# Mutational analysis of a minibinder against GrpE

The target was protein GrpE from Planctomycetaceae.

Target sequence: MNLVRDLLPGLDNLQRGLRAAETTGNLEELVNGMEMVFGQFEGILRSHAALPIEAVGRPFDPNLHEAVQQLPSQEHPAMTVIQELERGYILHDRVVRPSKVIVSSGTAAEADANKAESENASDA

Starting binder sequence: DDRDDLKSLKASLLRLEDIVKDIIKDNDDDDDDDDDDDDDRGEQVRILLRRVSNIIDFIEALL

The two are predicted to dock like this:
């Protein structure tokens, strides 16, 4: 897989940076090495279309998000992601892991009305 | 093979994160006197720790 092959030089650089940090304890050298290594990793991930899933403030999408809880929200309409509990990721247009999120049930008044309608539809 | 390489990368990033946190703890005692409003070094380290955490999390998602 080209992704892993591209990451291997970054692993070598990371291990070198770890050894240097353990030996010197020099914060400036550590920060500089980390910036280089992380920039390299992020560039490689981006070139392979490895992207984080946008969640907070977005409409809930069952292809991208896994709703683990619903809560009322004054700022977000029903079925909007209001909180991200675990970041999801896409790789090559494939969802590697969906984001685990809390979705809005609406405002308190809207949540009560929507809950009643959903329960009636399910029971019908 | 690929999964083992990803696990090695994650382990290395986790170790780096621990080392950075230890260094921050030591330097925090020294740097409290400089500039509490806009500590450039402290901010750079906090940004790097966030980047490390994001990369670790992504690698974990690939596993």

All structures and outcomes described here were computational predictions, and none was measured experimentally.

## L6A and L48R

The first candidate combined L6A in helix 1 with L48R in helix 2 and scored below the starting design. Binder L6 had made no consistent contact, whereas L48 had rested against target V31, M34, E35 and F38. The candidate could not be placed reliably on the target. A charge on this largely nonpolar patch was the likelier cause, although the mutations were not separated.

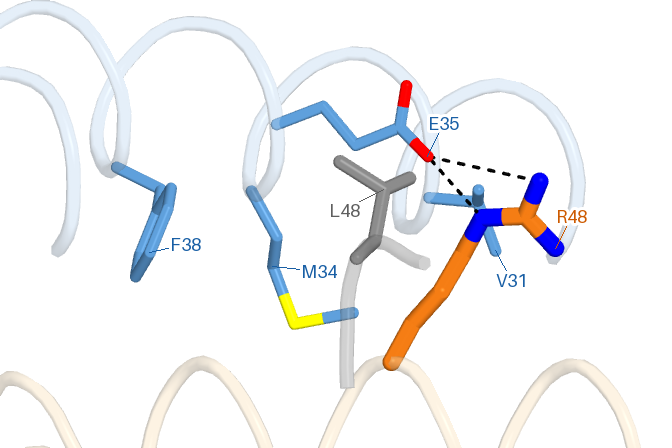
L48R beside target V31, M34, E35 and F38, with the old side chain in gray, the new one in orange and target residues in blue. Throughout, dashed lines are the polar contacts of just the one model drawn; only those that persist from model to model count as bonds in the text.

## A61S

A61S, near the end of helix 2, underperformed the starting design in silico. The alanine had lain against target Y89 and R97, and with serine the binding mode became uncertain. A methyl group may have suited this site because it can be covered without needing a hydrogen-bond partner.

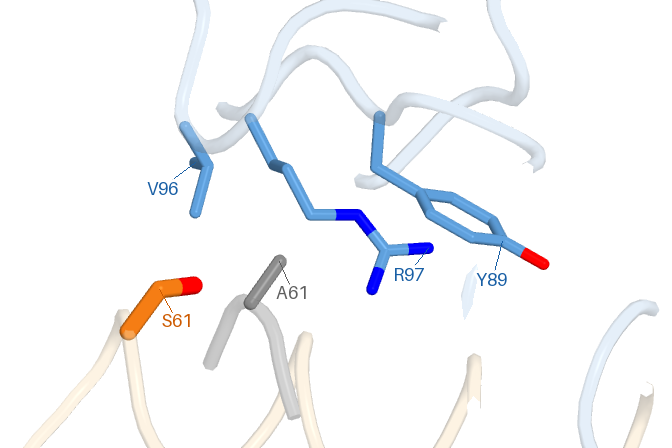
A61S with target Y89, V96 and R97.

## F58A

With F58A in helix 2, predicted binding was weaker than for the starting design. The phenylalanine had touched target L45, A50 and Y89, and no dependable complex emerged without it. Removing the ring probably left this hydrophobic site unfilled.

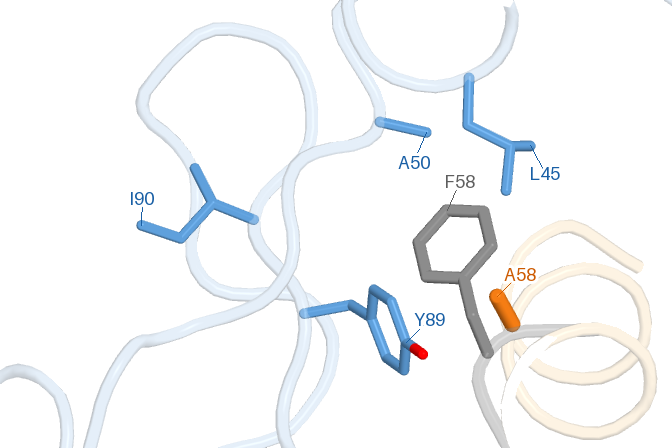
F58A facing target L45, A50, Y89 and I90.

## V52S

The helix 2 mutation V52S scored above the starting design and gave a new running best. Valine and serine both lay against target F38, so the contacts did not explain the gain.

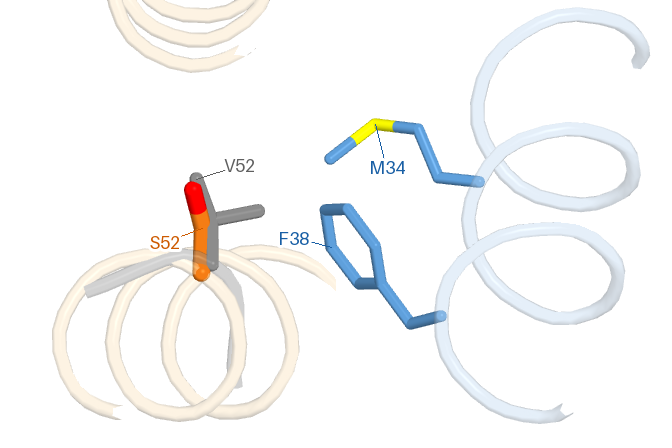
V52S near target M34 and F38.

## A61D

The A61D candidate was far inferior to the running best by the score. Whereas alanine had fitted against target Y89 and R97, aspartate yielded no reliable placement. An acid might have been expected to pair with R97, but the cost of desolvating it, or repulsion from binder D57, may have prevailed.

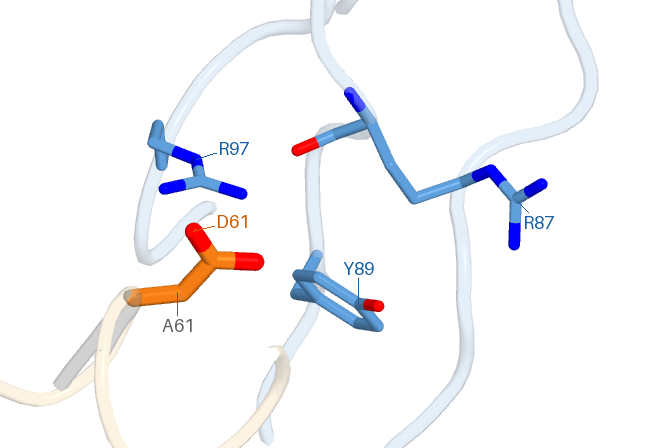
A61D superimposed on the earlier design's pose, with target R87, Y89 and R97.

## R41M

Predicted binding was stronger with R41M in helix 2, and the mutation was retained. Arginine had contacted target L27, while methionine also reached E28 and V31. Elsewhere, binder V45 gained contact with target L27, while binder L16 lost target L14 and binder V20 drew away from target L30 and M34. A flexible, uncharged chain plausibly matched the aliphatic surface of L27 and V31 better.

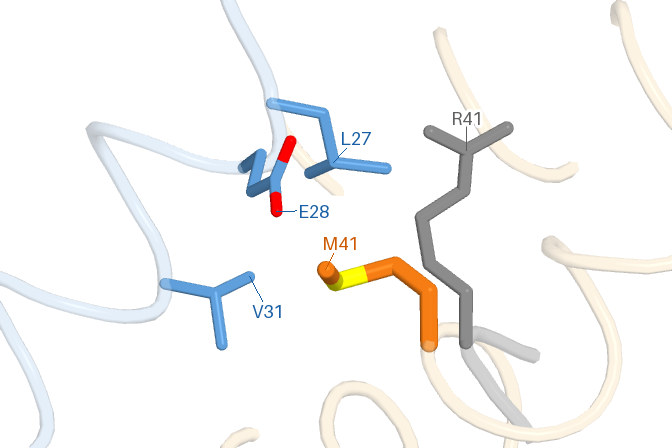
R41M alongside target L27, E28 and V31.

## L16E and Q44L

Together, L16E in helix 1 and Q44L in helix 2 underperformed the running best in silico. Binder L16 had sat among target L18, L30, M34 and F38, and glutamate occupied much the same site, exchanging L30 for L14. Binder position 44 stayed marginal, and the salt bridge from binder R15 to target E22 disappeared. A carboxylate among nonpolar residues probably cost more than the added packing by binder L9 and V20 returned, though Q44L could have contributed.

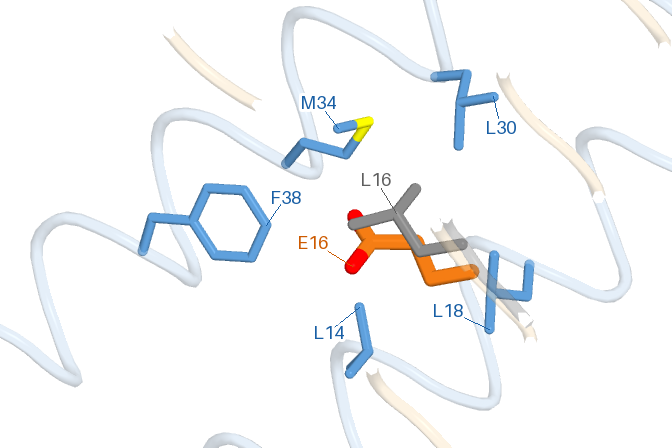
L16E among target L14, L18, L30, M34 and F38.

## L9Y and N54E

A candidate carrying L9Y in helix 1 and N54E in helix 2 scored about level with the running best and was not kept. Tyrosine preserved the leucine's contacts with target L11 and F41 and added L7, G10 and L14. Binder E54 only grazed target R87 and Y89, while binder D57 stopped packing against Y89. The broader footprint brought no net benefit, though opposing effects may have cancelled.

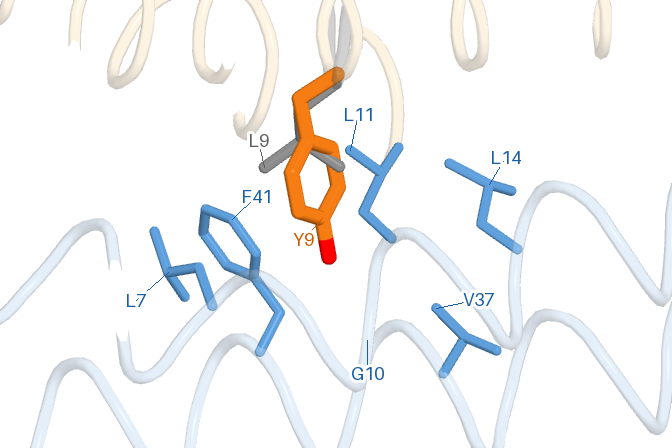
L9Y with target L7, G10, L11, L14, V37 and F41.

## I47T

I47T left predicted binding essentially unchanged and was set aside. Neither side chain engaged the target consistently from this helix 2 position, which probably accounted for the tolerance.

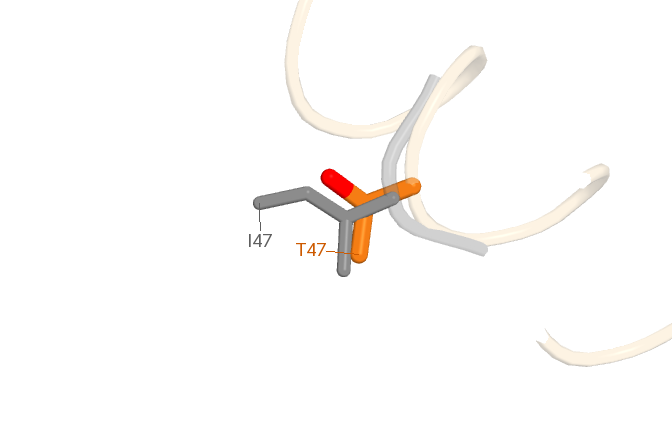
I47T, with no target residue near enough to be drawn.

## Q44N

The Q44N candidate roughly matched the running best by the score and was not adopted. Glutamine had brushed target V31, N32 and E35, and the shorter asparagine brushed V31 and E35. Neither neutral amide appeared to contribute much.

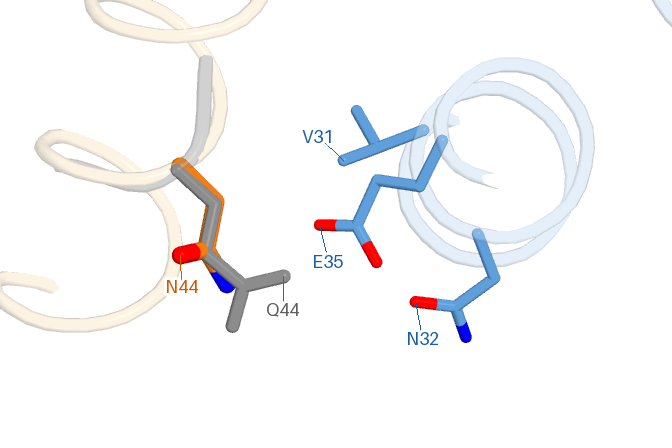
Q44N opposite target V31, N32 and E35.

## F58V

F58V scored below the running best. Valine kept contact with target L45 and Y89 but lost L3 and A50, which the ring had reached. Taken with F58A, this suggested that the site needed bulk as well as hydrophobicity.

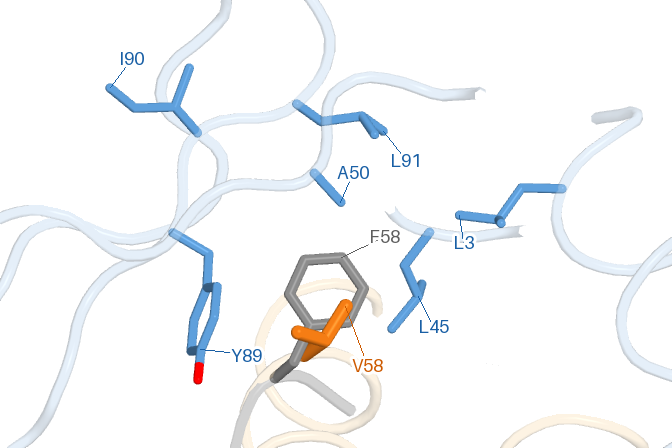
F58V with target L3, L45, A50, Y89, I90 and L91.

## S8R and Q44R

The combination of S8R in helix 1 and Q44R in helix 2 outperformed the running best in silico, and both were carried forward. The original residues had only skimmed the target. Binder R8 now lay against target L11, while R44 touched target V31, hydrogen-bonded to N32 and formed a salt bridge with E35. Binder L48 also gained contact with E35. Arginine's reach and charge seemed well suited to this acidic margin, although neither mutation was tested alone.

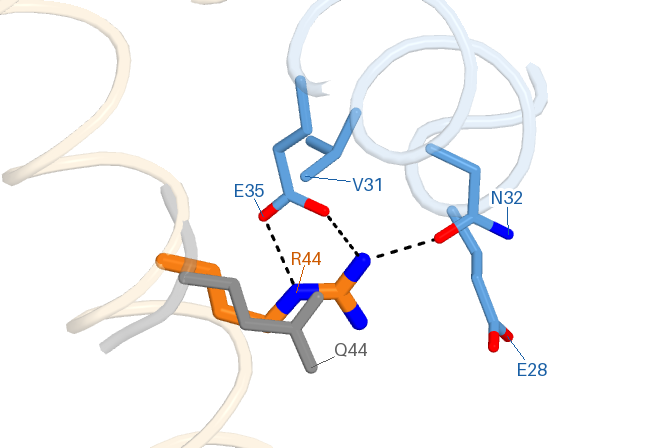
Q44R beside target E28, V31, N32 and E35.

## L9M, I23L and A61K

Predicted binding weakened when L9M, I23L and A61K were introduced together, so the running best stood. In helix 1, M9 added target L7 to the contacts with L11 and F41, and L23 met target G25 and L27 as isoleucine had. In helix 2, K61 brought a positive charge close to target R97, where alanine had packed, and binder F58 lost target L3. Repulsion was a plausible but unisolated cause, consistent with a preference for a small nonpolar residue at position 61.

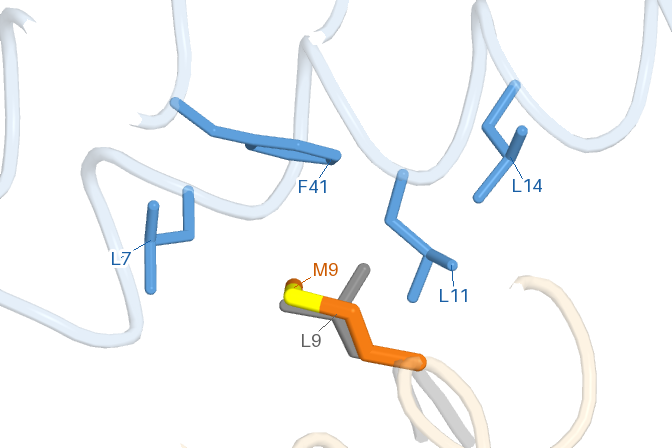
L9M near target L7, L11, L14 and F41.

## L16P

L16P scored far below the running best. Leucine had occupied the patch formed by target L18, L30, M34 and F38, whereas the proline candidate had no well-defined position on the target. Proline lacks a backbone amide hydrogen, so it probably disturbed helix 1 besides removing a central hydrophobic side chain.

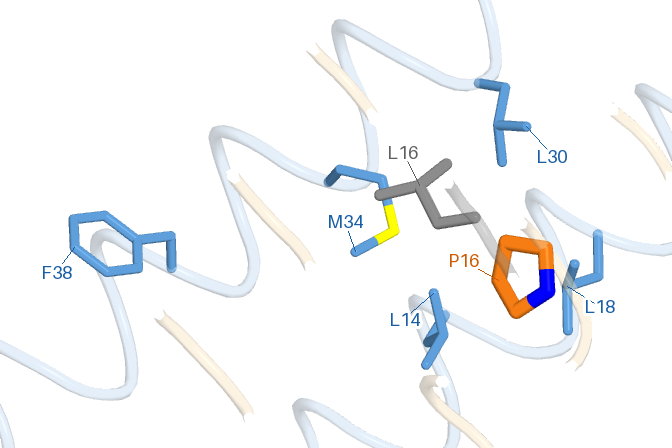
L16P with target L14, L18, L30, M34 and F38.

## K10R, V20F and R51K

The candidate with K10R, V20F and R51K was superior by the score and became the running best. In helix 1, position 10 stayed out of steady contact, but F20 reached target L30, V31 and M34, where valine had scarcely met L30. In helix 2, K51 preserved the contact with target F38 and the salt bridge to E42, and also packed against E42. Binder I19 and V45 lost contact with target E22 and L27, respectively. Fuller hydrophobic coverage by the ring was a reasonable explanation, but the credit could not be divided.

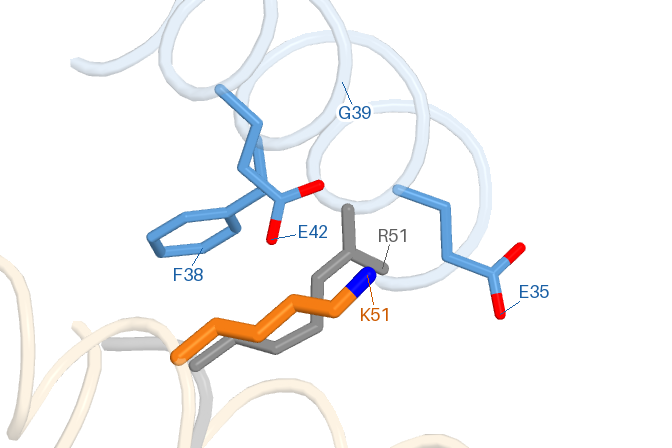
R51K facing target E35, F38, G39 and E42.

## L48F

With L48F, predicted binding was much weaker than for the running best. Both side chains touched target M34, E35 and F38, and elsewhere binder L16 lost target L30. These contacts hardly explained so large a decline, though a rigid ring may have crowded a site that leucine already filled.

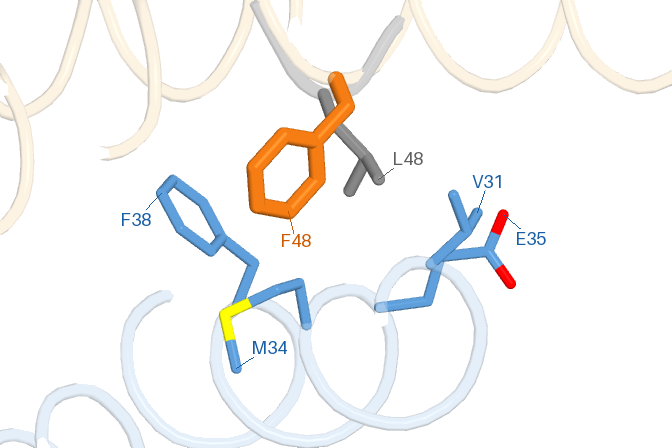
L48F against target V31, M34, E35 and F38.

## D1S

D1S, at the binder's amino terminus, outperformed the running best in silico and was kept. Neither residue made a lasting contact with the target, so the interface offered no explanation.

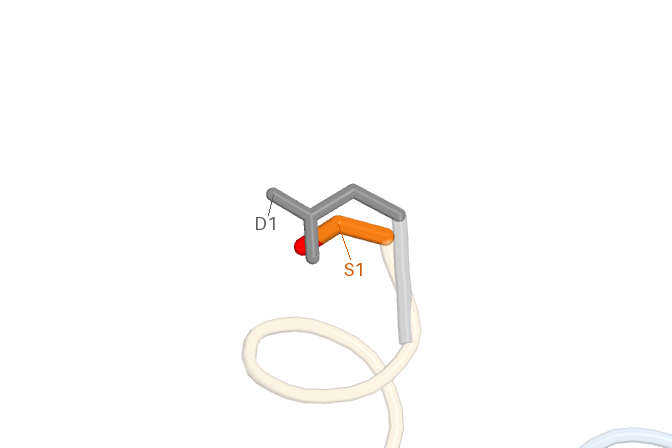
D1S, with no target residue within drawing distance.

## D57Y

The D57Y candidate scored far below the running best. This helix 2 aspartate had formed a hydrogen bond to target Y89 and a salt bridge with R97. Tyrosine still leaned on Y89 but made neither polar interaction, and binder A61 lost its contact with R97. Aromatic packing apparently could not substitute for the carboxylate.

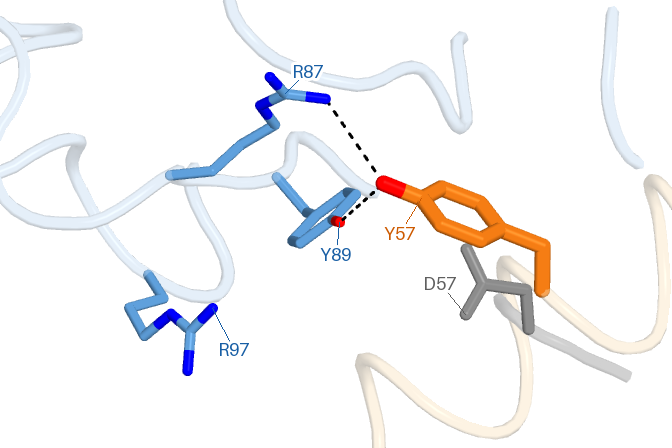
D57Y beside target R87, Y89 and R97.

## L6H, M41F and E60V

Combining L6H, M41F and E60V made predicted binding much weaker, and none was retained. Binder L6 had by now settled against target V4, which histidine only grazed. Binder F41 kept methionine's contacts with target L27, E28 and V31, while V60 lost a faint contact with target R97. Binder D2, L9 and S12 lost target V4, F41 and L14, respectively, although L9 gained target L7. The pattern suggested that helix 1 had loosened, without establishing which mutation was responsible.

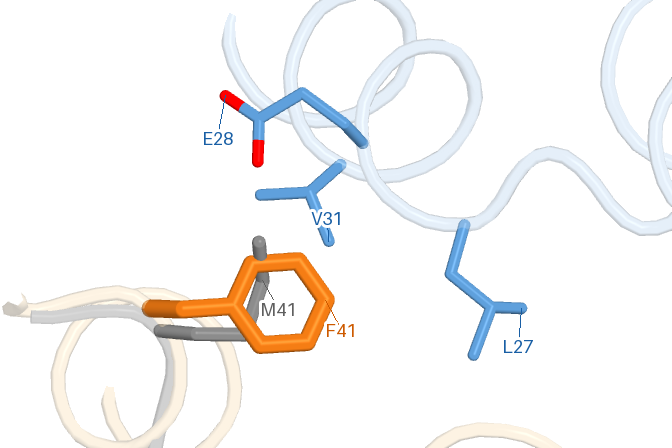
M41F with target L27, E28 and V31.

## The design carrying D1S, S8R, K10R, V20F, R41M, Q44R, R51K and V52S

The best design overall was the one obtained on adding D1S. It scored far above the starting design, and its interface was predicted with confidence.

Final binder sequence: SDRDDLKRLRASLLRLEDIFKDIIKDNDDDDDDDDDDDDDMGERVRILLRKSSNIIDFIEALL

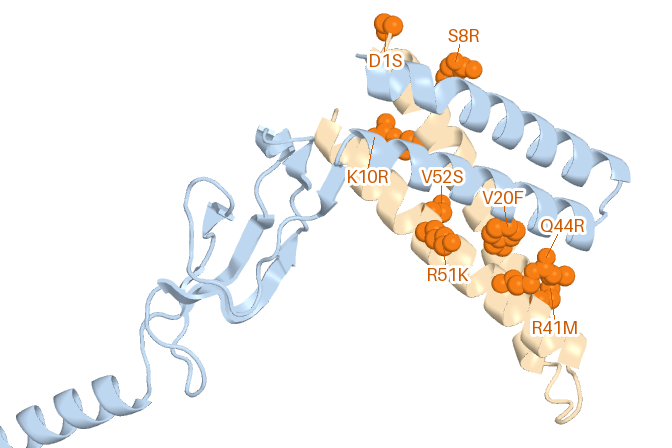
The final complex, with the target in pale blue, the binder in pale orange and side chains that differ from the start as orange spheres.

The predictions favored a hydrophobic binder face against the target's helices. Binder L9, L13, L16, L48 and I55 covered the surface around target L11, L14, M34, F38 and F41. Methionine at binder position 41 extended this coverage over target L27 and V31, and phenylalanine at position 20, introduced with other mutations, covered target L30 and M34. Near target Y89 and R97, the preferred binder residues were an acid at 57, a large aromatic at 58 and alanine at 61. Along the margin, the favored designs paired basic binder residues with target acids: R15 with E22, R44 with E28 and E35, and K51 with E42.

The predictions disfavored shrinking binder F58, exchanging D57 for tyrosine, or placing polar or charged residues at 61, proline at 16 or phenylalanine at 48. Charges at the hydrophobic positions 16 and 48 also appeared unfavorable, although each was tested only alongside another mutation.